# Swapping residues in a minibinder against UPF0336 protein BN10_840012

Target sequence: MAVNTEFVGRIYPPSGPYAVSAEDIAAFAAAVGATDPVHTDVEAARAAGYADVIAPPTMAVIWEQRSSRAYVADPEAGIDYSRVVHGEESFAHHRPIVAGDELTATTRVDAIRQAGGHSMITVVTDLADAGGAPVCTASSTIVVRGGE

Starting binder: MLEIRIVQFDEDTTLEDVKNDPEFKGYVVIPARKSKDEDLKKILADAKEEMERKKLNPYALDASIALVQPKFFKGGNVYVFIRVTED

This is the structural model for those sequences.
């Protein structure tokens, strides 16, 4: 199975909206060991200037993965997940994700580069709020080791 | 804008190599998971102190380190890069 380079530039239909709840934020914070009270205590979050508790900044990976599954699981994309190594995960937040947000995720295949028998794929997911304003851009760079 | 990059490097890459790399100029660099026997608790404490000294919001630190768990990055030489830029 070979990575299909015809997927470069592909933009998938938006997914969501995904409701962001204080309960989900608290559960994610506990799971990842994020201890700042802005994630669990509304009074602490408001004292820090936020409308409600805020997601730890890596929580965006949840909606990124839900949205990007359309690409990664597509048999035509040619991705053998047994050969995948993650090289980078990145997040650019225009603002914190806050309880009460409703996020729409749009995934695009930004780049596929091939070298030394390996394919390096960059997949970008943009998260936007209910008004269409950008909230966070998540990016994942994976290396698919070569085979046949 | 809060920017976080979590990057796996070759096992031979050192903290000095990363700190001198112009691609990461302006970032706080956190050695989130070194290639062996790193005391994550100490690394986290040192990073929080550095972020406070640079007046960066430390809420990103706890979550960034959690993503370096083996299920996301199978190698051990992982660095986290954090910066705040003007929107």
């Amino acid at each position: 199975m070979a990575v299909n380079t015809e997927f470069v530039g592909r933009i998938y239909p938006p997914s969501g909206p995904y409701a962001v709840s204080a309960e989900d934020i608290a559960a994610f914070a506990a799971a990842v060991g994020a201890t700042d009270p802005v994630h669990t205590d509304v009074e602490a979050a408001r004292a820090a200037g936020y409308a409600d508790v805020i997601a730890p900044p890596t929580m965006a990976v949840i909606w990124e993965q839900r949205s990007s599954r359309a690409y990664v699981a597509d048999p035509e994309a040619g991705i053998d997940y047994s050969r995948v190594v993650h090289g980078e995960e990145s997040f650019a937040h225009h603002r914190p994700i806050v309880a009460g947000d409703e996020l729409t995720a749009t995934t695009r295949v930004d780049a596929i580069r091939q070298a030394g028998g390996h394919s390096m794929i960059t997949v970008v997911t943009d998260l936007a709020d209910a008004g269409g304003a950008p909230v966070c851009t998540a990016s994942s760079t994976i290396v698919v080791r070569g085979g046949e | 804008m809060l920017e976080i990059r979590i990057v796996q490097f070759d096992e031979d890459t050192t903290l000095e190599d990363v700190k001198n790399d112009p691609e990461f100029k302006g970032y706080v660099v956190i050695p989130a998971r070194k290639s062996k026997d790193e005391d994550l608790k100490k690394i986290l404490a040192d990073a929080k102190e550095e972020m406070e000294r640079k007046k960066l919001n430390p809420y990103a630190l706890d979550a960034s380190i959690a993503l370096v768990q083996p299920k996301f990055f199978k190698g051990g030489n992982v660095y986290v890069f954090i910066r705040v830029t003007e929107d």

All structures and binding effects here are computed rather than measured, and may be mistaken.

## Step 1: Arg5→Pro and Asn57→Glu

Arg5, in the binder's first strand, forms a salt bridge with target Glu88 and rests against Ser90. Binder loop residue Asn57 hydrogen-bonds to target Tyr50. Which should bind more tightly, this variant or the template, meaning the best design so far?

Prediction: The template, by far. The variant finds no reliable placement on the target. Proline probably distorts the strand as well as removing its salt bridge, though either swap could contribute.

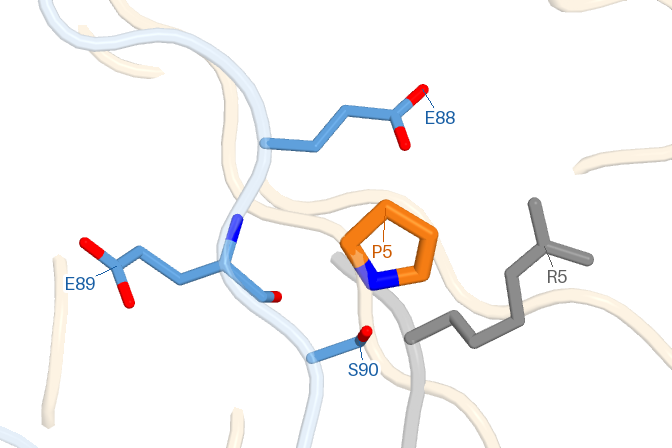
Arg5→Pro near target Glu88, Glu89 and Ser90, with the old side chain gray, the new one orange and target residues blue. Only one of the repeated predictions is pictured each time, with dashes for its possible hydrogen bonds; the text goes by what most predictions agree on, which may be fewer bonds.

## Step 2: Met1→Arg and Phe73→His

The binder's Met1 starts the strand against target Ala92 and His94, while its loop residue Phe73 covers target His86, Gly87 and Glu88. Do these swaps lower predicted binding?

Prediction: Yes, it drops. Arg1 hydrogen-bonds to target His94 but leaves Ala92, and binder His73 makes no lasting contact. The lost nonpolar packing likely outweighs the new bond.

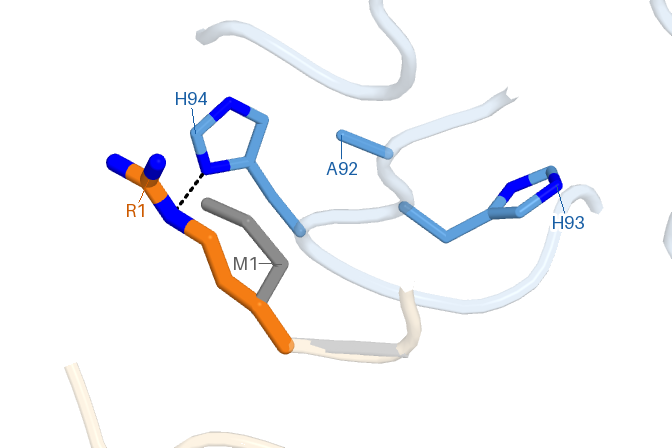
Met1→Arg beside target Ala92, His93 and His94.

## Step 3: Val7→Ile and Lys55→Gly

On the binder, strand residue Val7 leans on target Glu88, and loop residue Lys55 has no steady partner. Is binding preserved in this variant?

Prediction: Preserved and improved, so both swaps enter the template. Ile7 still meets Glu88, while binder Asp62 and Ile65 gain contacts with target Pro57 and Val32, respectively. A fuller strand side chain or a more flexible loop might help the binder settle.

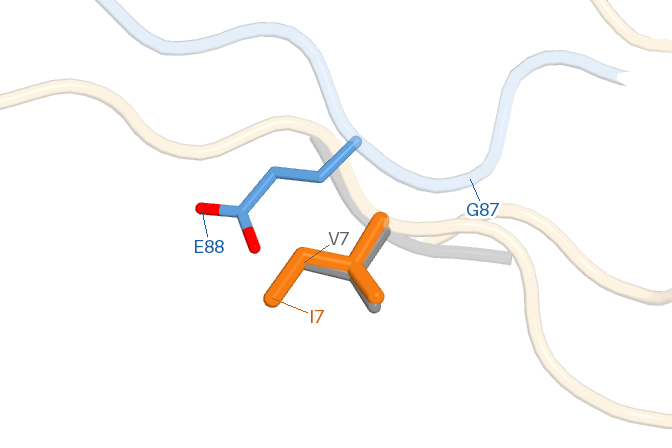
Val7→Ile beside target Gly87 and Glu88.

## Step 4: Ile4→Gln and Lys74→Glu

Binder Ile4 touches target Pro57 and pairs backbones with Phe91. The binder's Lys74, in a loop, makes no consistent contact. Does the variant gain or lose affinity?

Prediction: It loses a great deal. Gln4 keeps the same partners and Glu74 grazes target Val85, but binder Asp62 and Ile65 lose contacts. A polar amide may suit the nonpolar surface around Pro57 poorly.

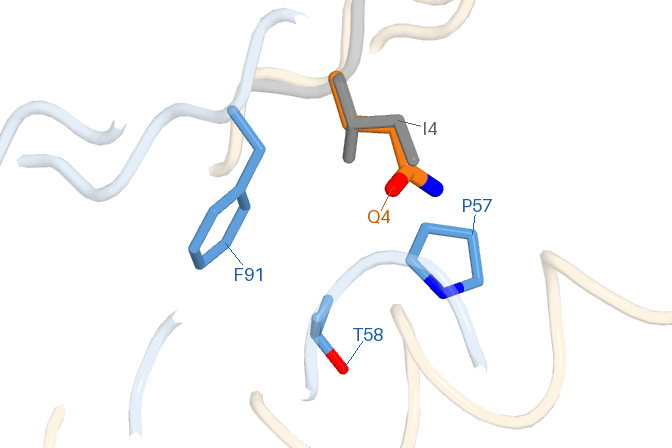
Ile4→Gln among target Pro57, Thr58 and Phe91.

## Step 5: Ile7→Arg and Tyr59→His

Binder Ile7 rests on target Glu88. Tyr59, in the binder's third helix, nestles among target Asp36, His39, Ile54 and Pro57. Which is the tighter binder, variant or template?

Prediction: The template. Arg7 adds a salt bridge to Glu88, and His59 hydrogen-bonds to Asp36 and touches target Val38, but tyrosine's other contacts vanish. The polar gains apparently cannot replace that packing.

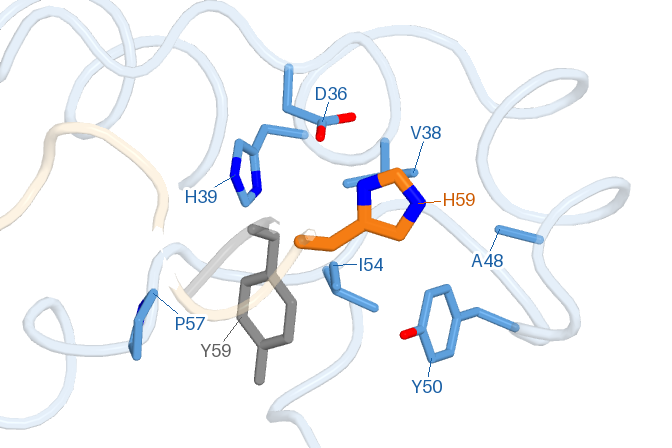
Tyr59→His with target residues including Asp36, Val38, His39, Ile54 and Pro57.

## Step 6: Asp62→Ser and Phe73→Ile

Asp62, on the same binder helix, hydrogen-bonds to target His39 and touches Ala34 and Pro57. Binder Phe73 now lies against target His86. Does binding go down with these swaps?

Prediction: Yes, it falls. Ser62 keeps the hydrogen bond but shifts its packing to target His39 and Pro56, while binder Ile73 finds no stable contact. Both replacements may lack the reach of the originals.

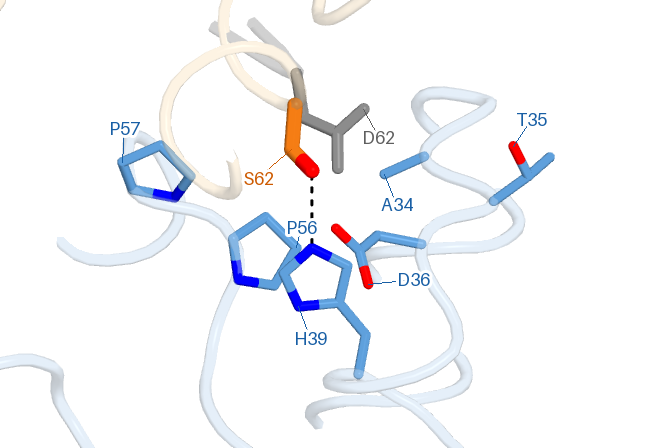
Asp62→Ser near target Ala34, His39, Pro56 and Pro57.

## Step 7: Glu3→Ser and Arg5→Leu

In the binder strand, Glu3 only brushes target Phe91 and Ala92, whereas Arg5 meets target Ser90 and pairs its charge with Glu88. Does binding survive intact?

Prediction: No, it is sharply reduced, and no convincing complex emerges. Leucine suits a strand but has no charge, so this second loss involving Arg5 suggests that the salt bridge matters.

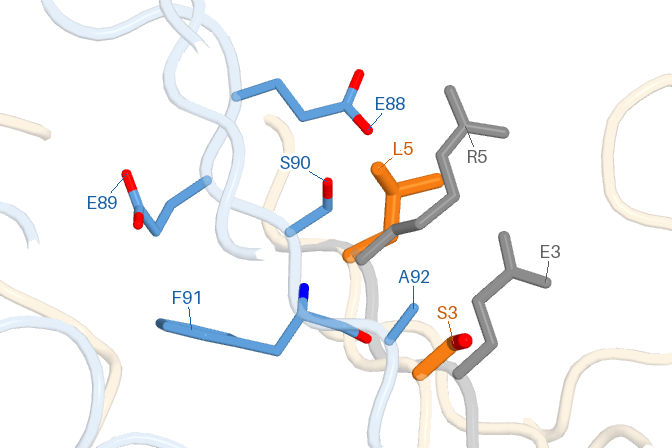
Arg5→Leu and Glu3→Ser, overlaid on the template's pose, along target Glu88 through Ala92.

## Step 8: Tyr59→Ala and Phe72→Thr

Binder Tyr59 spans target Asp36, His39, Ile54 and Pro57, and binder loop residue Phe72 touches target His86. Is affinity gained or lost?

Prediction: It is lost. Thr72 still meets His86, but Ala59 merely skims Asp36, and nearby binder residues lose contacts too. Removing the tyrosine ring probably leaves that patch unfilled.

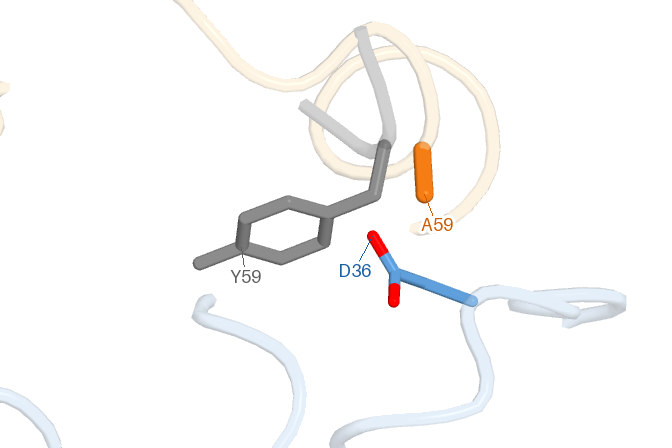
Tyr59→Ala near target Asp36, with the old binder overlaid on the new pose.

## Step 9: Gln8→Glu and Ala66→Tyr

The binder strand's Gln8 hydrogen-bonds to the target backbone at His86 and Gly87. Binder loop residue Ala66 lightly touches target Val32. Does the variant or the template hold the target more tightly?

Prediction: The template does. Glu8 loses those bonds and Tyr66 finds no steady partner, although binder Phe72 gains a backbone bond to His86. Glutamate's side chain cannot donate a hydrogen bond, which may explain part of the drop.

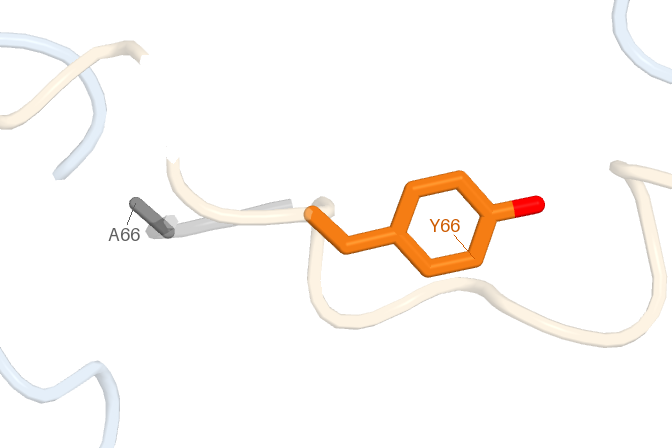
Ala66→Tyr, with the old binder overlaid on the new pose and no target residue close enough to draw.

## Step 10: Glu3→Asn and Asn57→Pro

Binder Glu3 grazes target Phe91 and Ala92, and binder Asn57 hydrogen-bonds to target Tyr50. If both are swapped, does binding weaken?

Prediction: No, it strengthens, and the variant becomes the template. Asn3 and Pro57 only brush those partners, so the hydrogen bond is gone, but binder Phe72 and Phe73 now reach target Glu89 and Gly87, respectively. The local contacts do not explain the gain; proline might steady the loop before the helix.

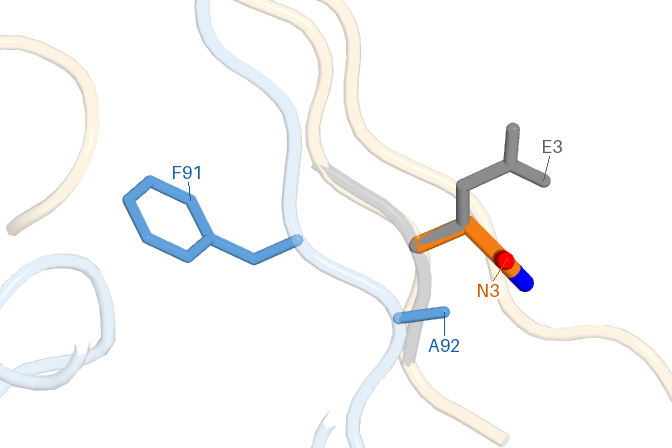
Glu3→Asn beside target Phe91 and Ala92.

## Step 11: Pro57→Asn and Ala63→Gly

The binder's Pro57 skims target Tyr50, while its helix residue Ala63 sits against the target's own Pro57. Is binding maintained?

Prediction: No, it is greatly reduced. Asn57 recovers its bond to Tyr50, but Gly63 makes only glancing contacts, and binder Tyr59 and Asp62 lose their hydrogen bonds. Adding glycine while removing proline plausibly loosens the helix.

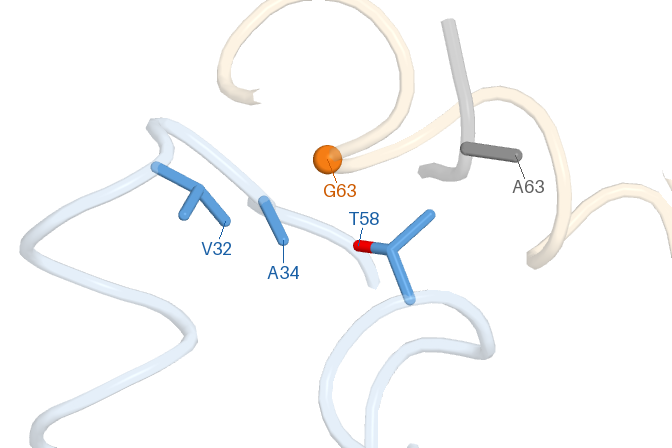
Ala63→Gly near target Val32, Ala34 and Thr58, with the old binder overlaid on the new pose.

## Step 12: Tyr59→Met and Leu67→Phe

Binder Tyr59 fills its usual patch and now also reaches target Pro96. Binder loop residue Leu67 tucks against target Thr58, Val61 and Phe91. Does affinity rise or fall?

Prediction: It falls steeply. Met59 keeps most of the packing but loses Pro96 and a backbone hydrogen bond to target Asp36. Phe67 trades Val61 for target Glu89. Both newcomers are hydrophobic, so shape seems to matter.

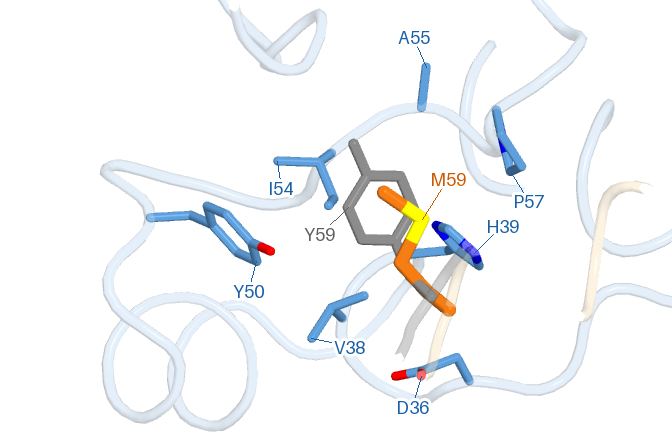
Tyr59→Met among target Asp36, Val38, His39, Ile54 and Pro57.

## Step 13: Met1→Tyr and Asp62→Ile

Binder Met1 lies along target Ala92, His93 and His94. Binder Asp62 bonds to target His39 and touches Ala34 and Pro57. Comparing variant and template, which binds better?

Prediction: The template. Tyr1 gains a hydrogen bond to His94 but leaves His93, and Ile62 retains only target Pro57. Isoleucine's inability to bond with His39 is a likely cost.

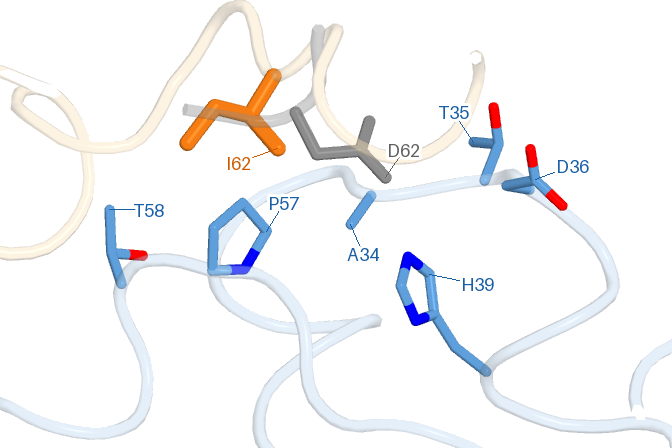
Asp62→Ile near target Ala34, His39 and Pro57.

## Step 14: Leu2→Thr and Ala66→Gln

The binder strand's Leu2 holds target His93 through packing and a backbone bond. Binder Ala66 now fits against target Val32 and Thr58. Do these swaps reduce binding?

Prediction: Yes, it declines. Thr2 keeps just the backbone bond, and Gln66 only brushes Val32. Threonine may be too short, and glutamine too bulky for a spot that accommodates alanine.

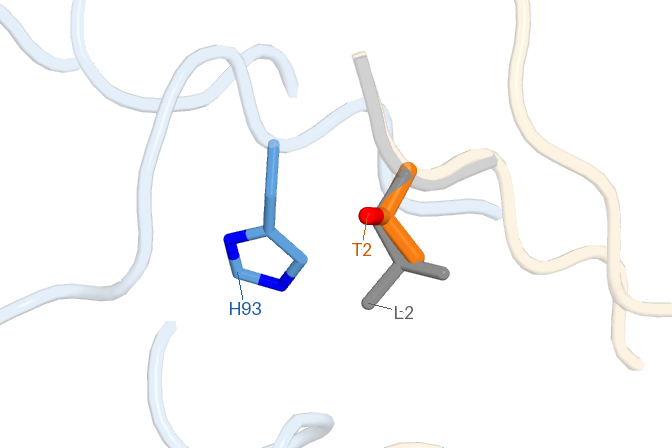
Leu2→Thr beside target His93.

## Step 15: Asp62→Asn and Phe73→Ser

Binder Asp62 engages target Ala34, His39 and Pro57, while binder Phe73 covers target His86 through Glu88. Is binding preserved here?

Prediction: No, it is reduced. Asn62 keeps the His39 bond but slips off target Pro57, and Ser73 merely grazes target Val85. The missing ring, the missing charge or both could be responsible.

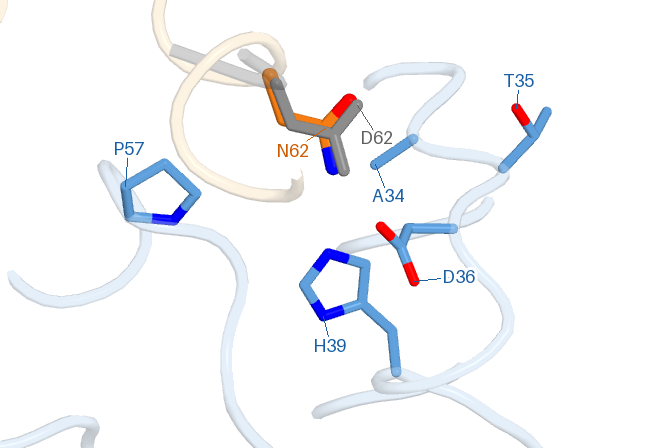
Asp62→Asn near target Ala34, His39 and Pro57.

## Step 16: Ile6→Arg and Tyr59→Asn

Binder Ile6 pairs backbones with target Glu89, and binder Tyr59 contacts target Asp36, His39, Ile54, Pro57 and Pro96. Does this variant gain affinity or lose it?

Prediction: It loses heavily, with no dependable bound arrangement to inspect. Replacing large hydrophobic side chains with polar ones may unsettle the strand and helix together.

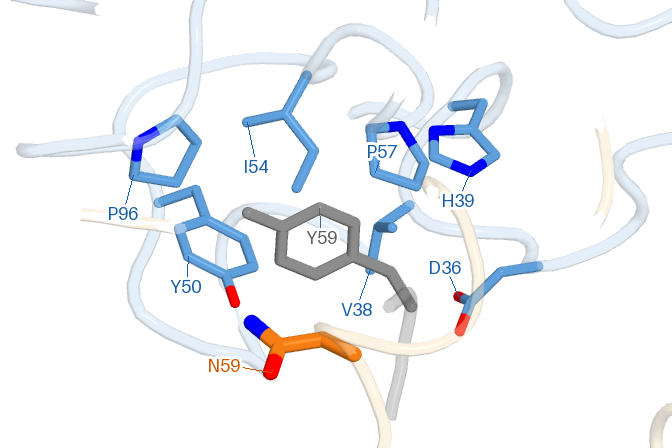
Tyr59→Asn, overlaid on the template's pose, near target Asp36, His39, Ile54, Pro57 and Pro96.

## Step 17: Asp62→Leu and Phe72→Asn

Binder Asp62 bonds to target His39 beside Ala34 and Pro57, and binder Phe72 rests on target His86 and Glu89. Which binds more tightly, variant or template?

Prediction: The template, by a wide margin. Leu62 has no lasting contact, while Asn72 adds a backbone bond to His86 but leaves Glu89. Losing the helix's polar link and the loop's aromatic ring may both hurt.

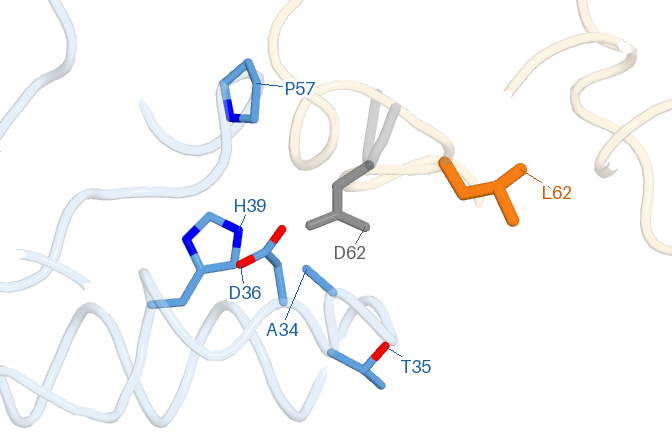
Asp62→Leu near target Ala34, His39 and Pro57.

## What this target wants

The best design, from step 10, is: MLNIRIIQFDEDTTLEDVKNDPEFKGYVVIPARKSKDEDLKKILADAKEEMERKGLPPYALDASIALVQPKFFKGGNVYVFIRVTED

It carries Glu3→Asn, Val7→Ile, Lys55→Gly and Asn57→Pro, and is predicted to bind far better than the start.

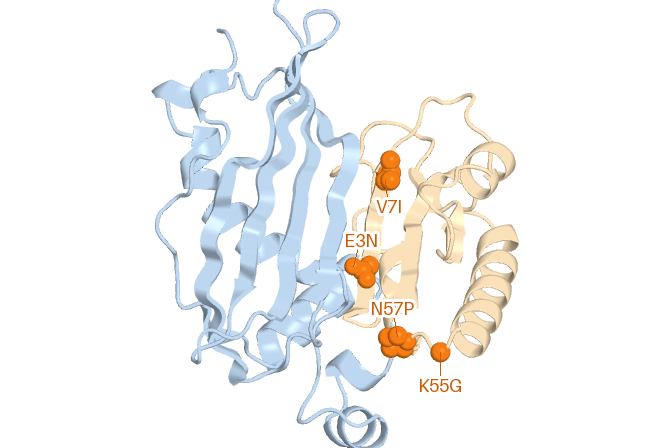
The final complex, with the target pale blue, the binder pale orange and side chains that differ from the start as orange spheres.

Because the swaps come in pairs, each residue's role remains an inference. The predictions favor a binder strand whose residues 2, 4, 6 and 8 pair backbones with target His93, Phe91, Glu89 and Gly87. They prefer nonpolar side chains at binder positions 1, 2, 4, 6 and 7, arginine at 5 opposite target Glu88, and a hydrogen-bond donor such as glutamine at 8.

On the binder's helix and following loop, they favor Tyr59 against target Ile54 and Pro57, and Asp62 bonded to target His39. Binder positions 63 and 66 suit small alanines, 67 suits leucine, and 72 and 73 suit aromatic rings near target His86.

The predictions argue against removing the binder's Arg5, replacing its interface rings, making position 62 hydrophobic or putting glycine in that helix. A new polar contact does not reliably repay lost packing. Both predicted gains instead come from swaps that leave these anchors in place.